# Substitutions in a minibinder against bacterial acylphosphatase

The target is a bacterial acylphosphatase: MVKCLKIKIYGRVQGVSFRYFAKQKADELGLCGWARNENDGAVYIEAEGEEEKLKQFLDYCRQGPRWARIEKVDYEYGEKLKKYKNFGYEF

The starting minibinder is: QNPVEKFSKLMLKILRRKMKKAGFSKKDQKKYLKKFKKKVKAARKQAKGEKALMIMQTDAFEYVLNKIKRKLAQ

Computed backbone of the complex, before any changes:
Amino acid sequence: MVKCLKIKIYGRVQGVSFRYFAKQKADELGLCGWARNENDGAVYIEAEGEEEKLKQFLDYCRQGPRWARIEKVDYEYGEKLKKYKNFGYEF
Amino acid sequence: QNPVEKFSKLMLKILRRKMKKAGFSKKDQKKYLKKFKKKVKAARKQAKGEKALMIMQTDAFEYVLNKIKRKLAQ
Repeated sequence: MVKCLKIKIYGRVQGVSFRYFAKQKADELGLCGWARNENDGAVYIEAEGEEEKLKQFLDYCRQGPRWARIEKVDYEYGEKLKKYKNFGYEF
Repeated sequence: QNPVEKFSKLMLKILRRKMKKAGFSKKDQKKYLKKFKKKVKAARKQAKGEKALMIMQTDAFEYVLNKIKRKLAQ
């Protein structure tokens, strides 16, 4: 079942290449979407694909890249598919 | 000199110029430049290839630049 997952990650998560490593993991899992740094210091991600793979991606977000310190991960499923074609990141 | 190192040096120059123009103390300028250099060093340890390193250096630049901008807004 294909779903869209919205994720907000809090902690020491900016300036640690979170978006780059999130893309690498999303590509590995066959997920599409994007990742963005937020003004409040969080990382925001939308990921779209198979629900089992989305759960694995969410587990990755709880771990984060080597220099990240994850304090909190909020998520919710979106109501509609966005039909993203790849996984990008925004600066 | 390789493109990744050239880009890193340009980023440093941009950060220093912005802080000097904004009237940052020498202590603050040193603080933010050190923060950028430390993040570039960490990126060199993690990056697999020049494209990855360029992307990671850009991430570090954005982060430090945003810190500088927030300081100016105080």

Every structure and binding outcome here comes from computation rather than experiment.

## Q46Y

Problem: Is the Q46Y variant a weaker or stronger partner for the target?

Solution: Apparently neither, by prediction. In the binder's helix 2, Q46 rests against target F21 and W67. Tyrosine keeps W67 and trades F21 for packing and a hydrogen bond with target R66, so gain and loss may cancel. The starting design remains the template, the best design so far and the basis of the next variant.

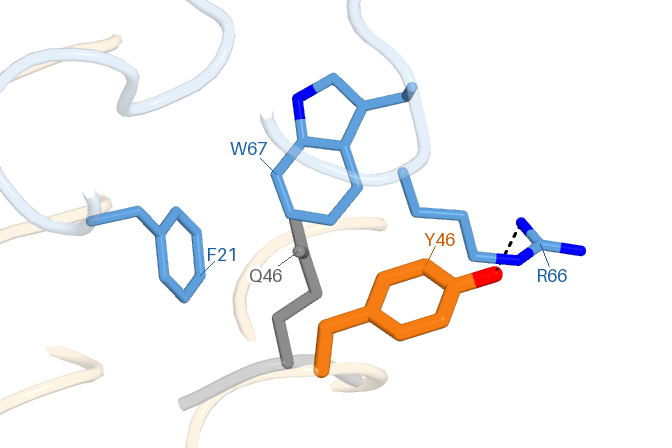
Q46Y beside target F21, R66 and W67, with the old side chain gray, the new one orange and target residues blue. Throughout, dashed lines are the polar contacts of just the one model drawn; the discussion ignores those that don't recur across predictions.

## E62Q

Problem: What happens to binding if we go with E62Q?

Solution: Predicted binding gets weaker. E62, in the binder's helix 3, forms a salt bridge with target R19 and lies against target F91. Glutamine has a similar shape but no charge to pair with arginine. That is a plausible cause, although Q62 cannot be placed reliably. The template keeps E62.

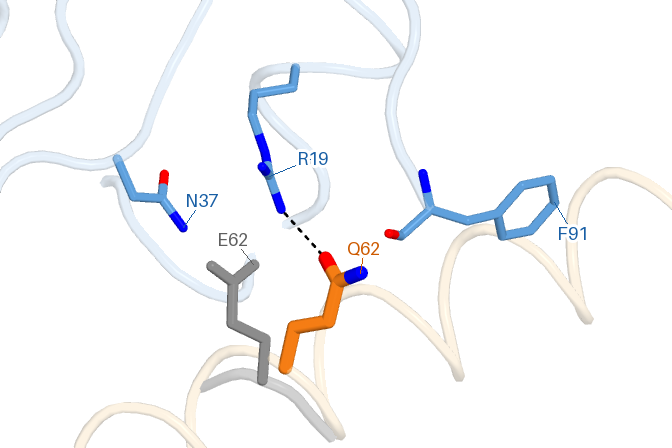
E62Q with target R19, N37 and F91.

## A42R

Problem: Predict the outcome of A42R on complex formation with the target.

Solution: Complex formation is predicted to be strongly favoured. In helix 2, alanine offers target W67 only a methyl group. Arginine meets the same residue, and its long chain and flat guanidinium group may cover the indole ring better. Binder I55 also gains contact with target F91. This variant becomes the template.

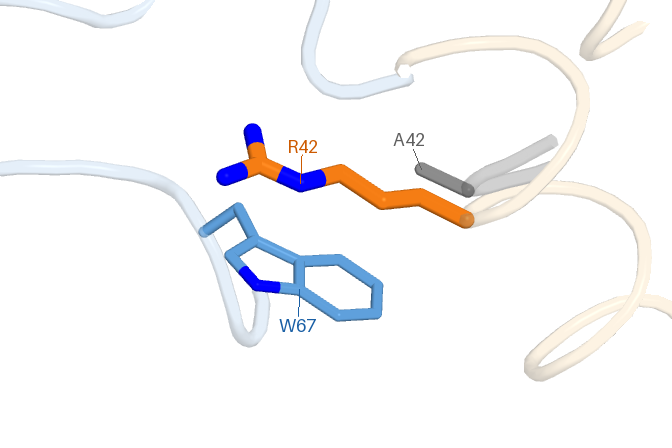
A42R with target W67.

## K39Y

Problem: Does K39Y make the binder a weaker or stronger partner?

Solution: Weaker, the prediction suggests. K39, in helix 2, donates a hydrogen bond to the backbone of G15 in a target loop. Tyrosine touches G15 without making that bond, and packing alone seems a poor replacement. K39 stays.

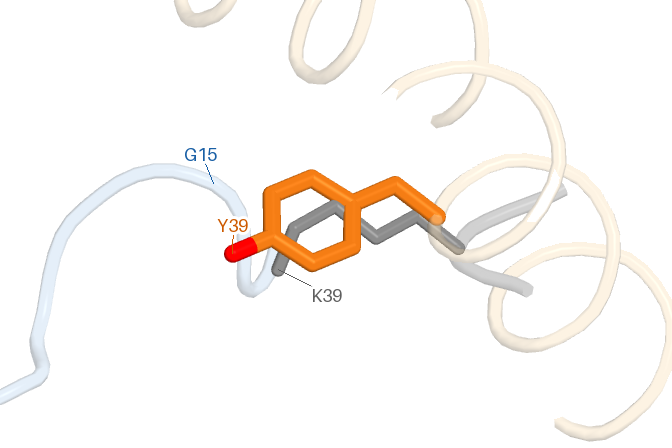
K39Y with target G15.

## R42L

Problem: What happens to binding if we go with R42L?

Solution: Modelled binding gets much weaker. Leucine still touches target W67, as arginine does, so the contacts alone do not explain the drop. A hydrophobic side chain beside this tryptophan is apparently not enough, and the template retains R42.

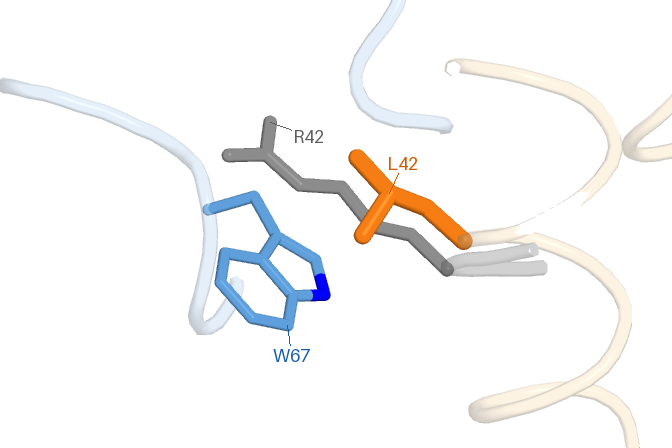
R42L beside target W67.

## Q46L

Problem: Predict the effect of Q46L on complex formation.

Solution: Complex formation is predicted to be disfavoured. Leucine holds on to target W67 but loses F21, and binder E62 slips off target F91. Binder K39 and D59 add contacts with the target loop around G15, apparently too little to compensate. Glutamine's reach or polar tip may suit this site better, and it stays.

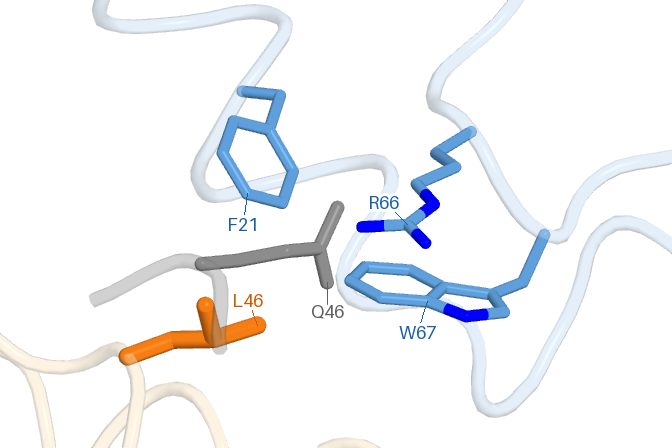
Q46L with target F21, R66 and W67.

## Y63V

Problem: Is the Y63V variant a weaker or stronger partner for the target?

Solution: Much weaker, by prediction. From helix 3, Y63 lies across target Q14 and G15, whereas valine reaches only Q14. Glycine leaves its backbone accessible to a flat ring, and a short, branched side chain probably cannot provide the same cover. Y63 is kept.

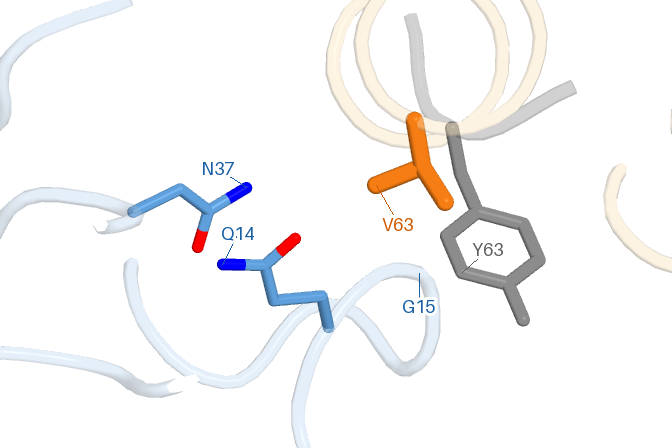
Y63V with target Q14, G15 and N37.

## K39E

Problem: What happens to binding with K39E?

Solution: Binding is expected to weaken. Glutamate touches target G15 but cannot donate lysine's hydrogen bond to its backbone. Binder M56 and D59 gain contacts on that loop, while E62 loses target F91. As with K39Y, the missing lysine bond is a likely cause, and the template is unchanged.

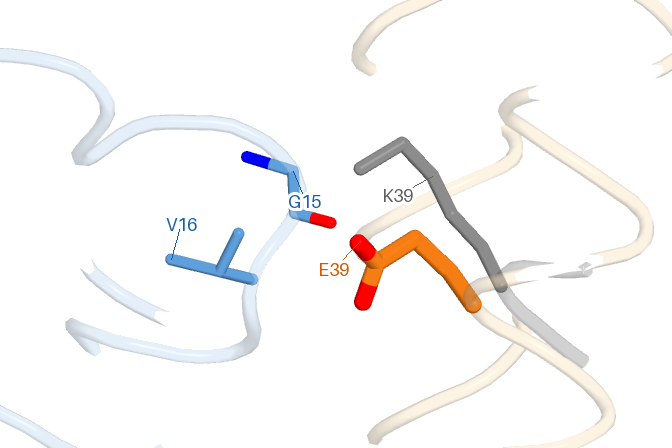
K39E with target G15 and V16.

## Q46R

Problem: Predict the outcome of Q46R on complex formation with the target.

Solution: Complex formation is predicted to be strongly disfavoured. Glutamine sits against target F21 and W67, but the arginine's position is too uncertain to assign contacts. Repulsion from nearby target R66 is one possible explanation. Q46 remains.

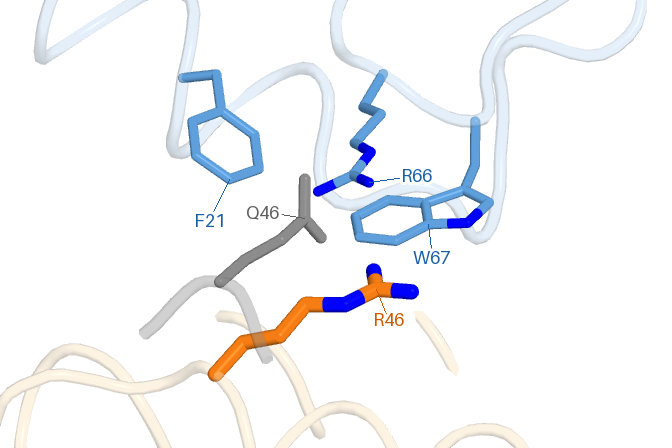
Q46R with target F21, R66 and W67.

## E62D

Problem: Is the E62D variant a weaker or stronger partner?

Solution: Weaker, it appears from the computation. Aspartate preserves both the salt bridge to target R19 and the contact with F91. However, binder I55 loses target F91 and D59 loses a hydrogen bond to the backbone of target V16, while binder K39, D59 and R70 gain packing. Reaching R19 with a shorter side chain may shift the helix unfavourably. E62 stays.

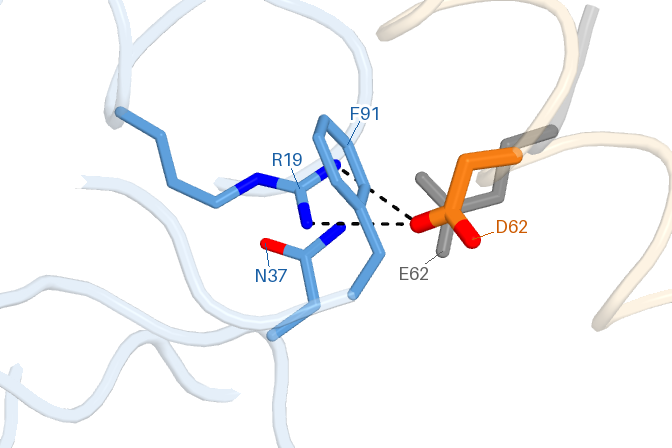
E62D with target R19, N37 and F91.

## T58E

Problem: What happens to binding if we go with T58E?

Solution: Predicted binding falls sharply. T58, in helix 3, leans on target F91. The glutamate has no dependable modelled position, but a charge would plausibly be costly to shield from water against a phenyl ring. The substitution is dropped.

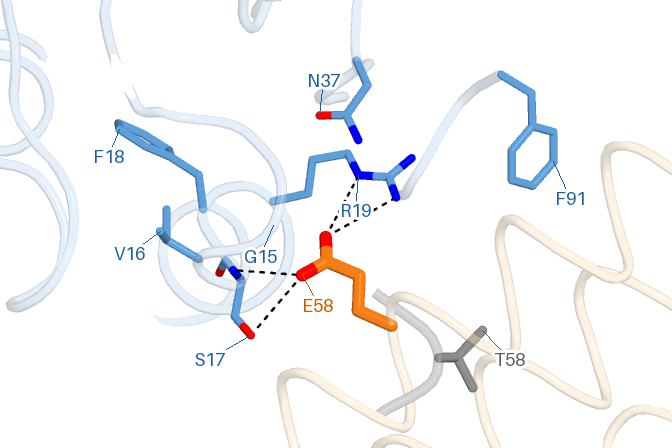
T58E with the target's G15 to R19 stretch, N37 and F91.

## A52L

Problem: Predict how A52L affects complex formation.

Solution: Complex formation is predicted to be strongly disfavoured. Both side chains reach from the binder's helix 3 to Y20 on a target helix. With leucine, though, binder I55 loses target Y89 and F91, and binder M56 loses Y20; only a contact between binder R70 and target N39 is gained. The extra bulk probably props the surfaces apart, so A52 is retained.

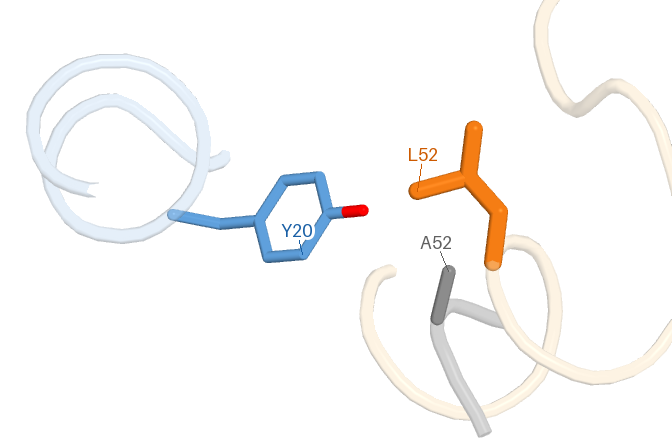
A52L with target Y20.

## R42E

Problem: Is the R42E variant a weaker or stronger partner for the target?

Solution: Apparently neither, as predicted binding is about the same. Glutamate keeps the packing against target W67 and adds a backbone hydrogen bond with it. Binder K39 and Q46 also pick up packing against target G15 and R66, respectively. These gains may offset the loss of arginine, and a positive charge seems unnecessary here. With no clear advantage to the swap, R42 stays.

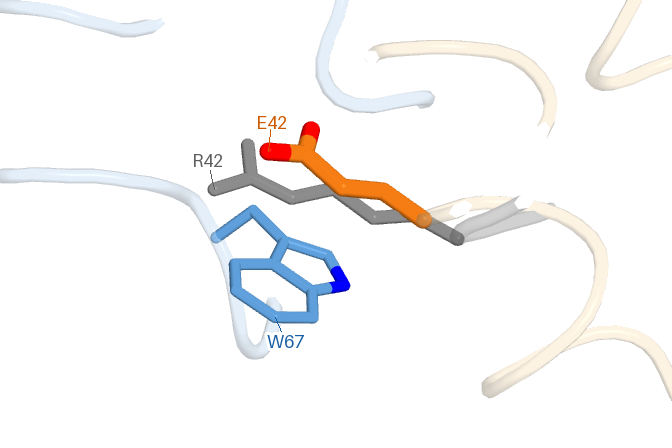
R42E with target W67.

## L72A

Problem: What happens to binding if we go with L72A?

Solution: It is predicted to improve. Position 72 lies near the end of helix 3, where neither leucine nor alanine makes lasting contact with the target. Binder D59 gains packing against target S17, which suggests an indirect adjustment, but the cause is unclear. L72A joins A42R in the template.

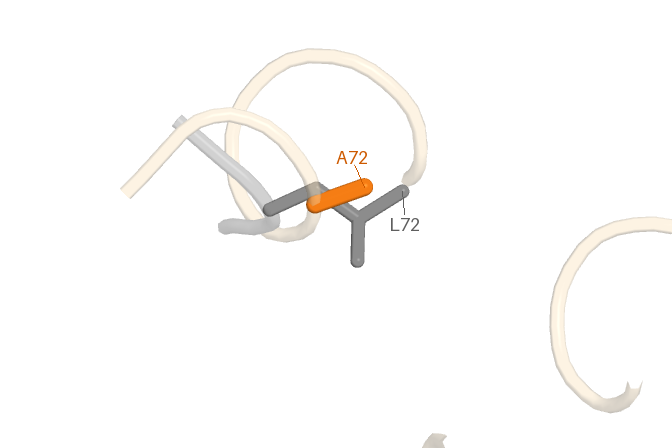
L72A, with no target residue close enough to be drawn.

## R42I

Problem: Predict the outcome of R42I on complex formation.

Solution: The prediction strongly disfavours the complex. Isoleucine still meets target W67, but binder D59 loses its packing against target G15. A side chain that branches next to the backbone may fit poorly here, and, like leucine, it lacks a polar end. The template keeps R42.

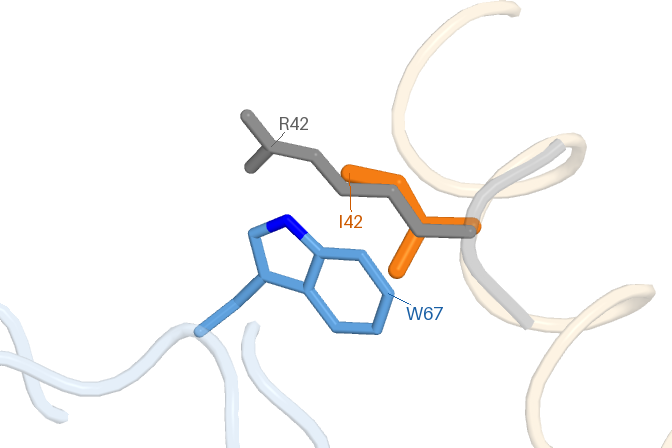
R42I beside target W67.

## R42K

Problem: Does R42K make the binder a weaker or stronger partner?

Solution: Much weaker, according to the prediction. Lysine preserves the positive charge and the contact with target W67, yet binder T58 loses target F91 and D59 loses its packing against target G15. Arginine and glutamate both end in flat, polar groups, which lysine lacks, so shape may matter more than charge. R42 remains.

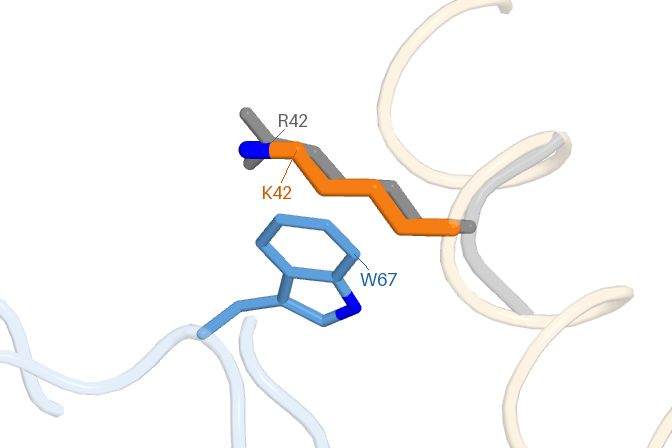
R42K with target W67.

## I55L

Problem: What happens to binding with I55L?

Solution: Nothing really; predicted binding is roughly unchanged. In helix 3, I55 has target Y20 and Y89 among its partners. Leucine keeps Y20 and gives up Y89, suggesting that similar hydrophobic bulk is sufficient among these rings. The template continues with I55.

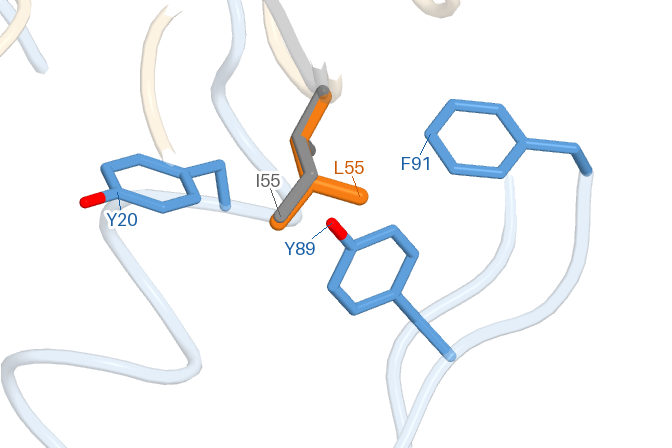
I55L with target Y20, Y89 and F91.

## T58L

Problem: Predict the outcome of T58L on complex formation with the target.

Solution: Complex formation is predicted to be favoured. Leucine rests against target F91 just as threonine does, but offers a larger, wholly nonpolar surface. That probably suits the phenyl ring, and agrees with the poor result for glutamate here. T58L enters the template.

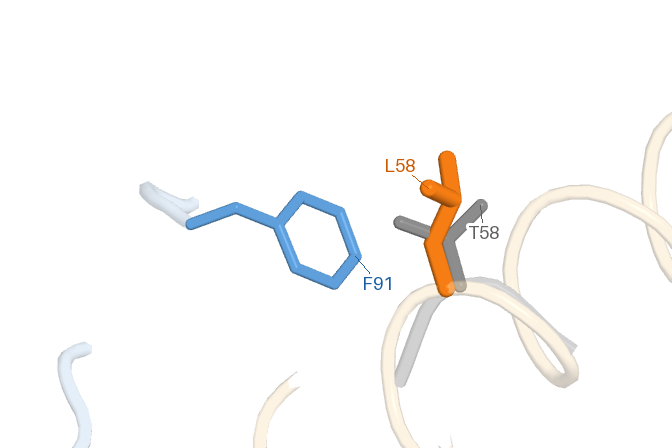
T58L with target F91.

## E62F

Problem: Is the E62F variant a weaker or stronger partner for the target?

Solution: Weaker, by prediction. Phenylalanine keeps contact with target F91 but gives up the salt bridge to R19, and binder I55 loses F91. An extra ring apparently cannot replace the charge pair, so E62 stays.

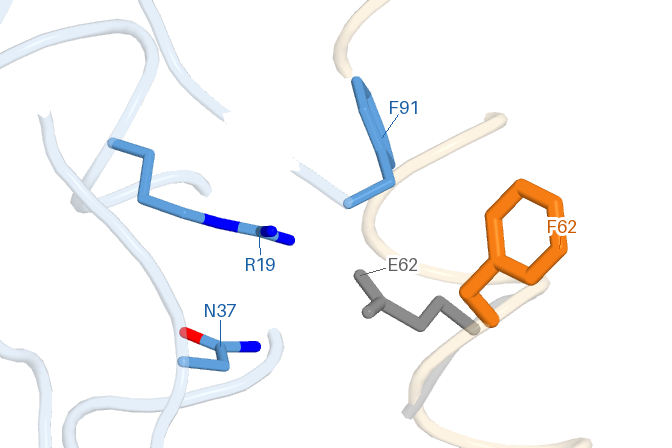
E62F with target R19, N37 and F91.

## What this target wants from a binder

The best design overall carries A42R, T58L and L72A: QNPVEKFSKLMLKILRRKMKKAGFSKKDQKKYLKKFKKKVKRARKQAKGEKALMIMQLDAFEYVLNKIKRKAAQ

It is predicted to bind far better than the starting design, and its interface is modelled with confidence.

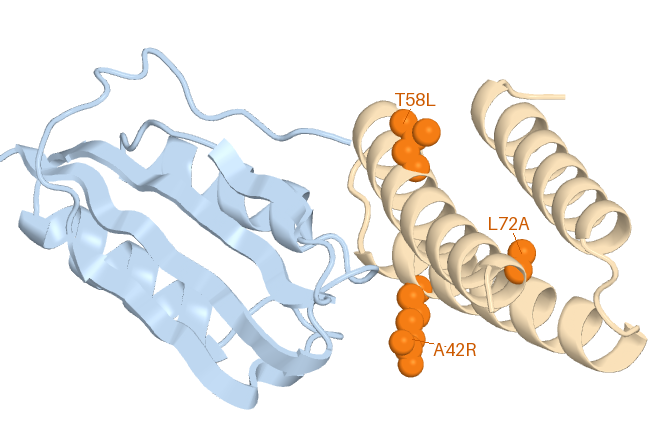
The whole final complex, with the target pale blue, the binder pale orange and the side chains from A42R, T58L and L72A as orange spheres.

On the binder's helix 2, the predictions favour arginine at 42 against target W67. Glutamate does about as well, while alanine, leucine, isoleucine and lysine do far worse. Position 39 prefers lysine, which hydrogen-bonds to the backbone of target G15, over tyrosine or glutamate. Position 46 accepts glutamine against target F21 and W67, and tolerates tyrosine in the starting design, but leucine and especially arginine are disfavoured.

On helix 3, the predictions favour nonpolar side chains sized to the target's aromatic rings: a small alanine at 52 against Y20, isoleucine or leucine at 55 beside it, and leucine at 58 against F91. Binder M56 covers target Y20 and F21, though no variant tests it.

Further along that helix, the predictions favour glutamate at 62, with both the charge and the length to suit target R19, and tyrosine at 63 over target Q14 and G15. Binder D59 also pairs with R19 and hydrogen-bonds to the backbone of target V16 and S17, while binder R70 bonds to the backbone of target N39; neither is varied here. Away from the interface, alanine is preferred to leucine at 72.

For predicted binding, the main things to avoid on this helix are added bulk at 52, a negative charge at 58, a shortened or uncharged side chain at 62, and a small one at 63.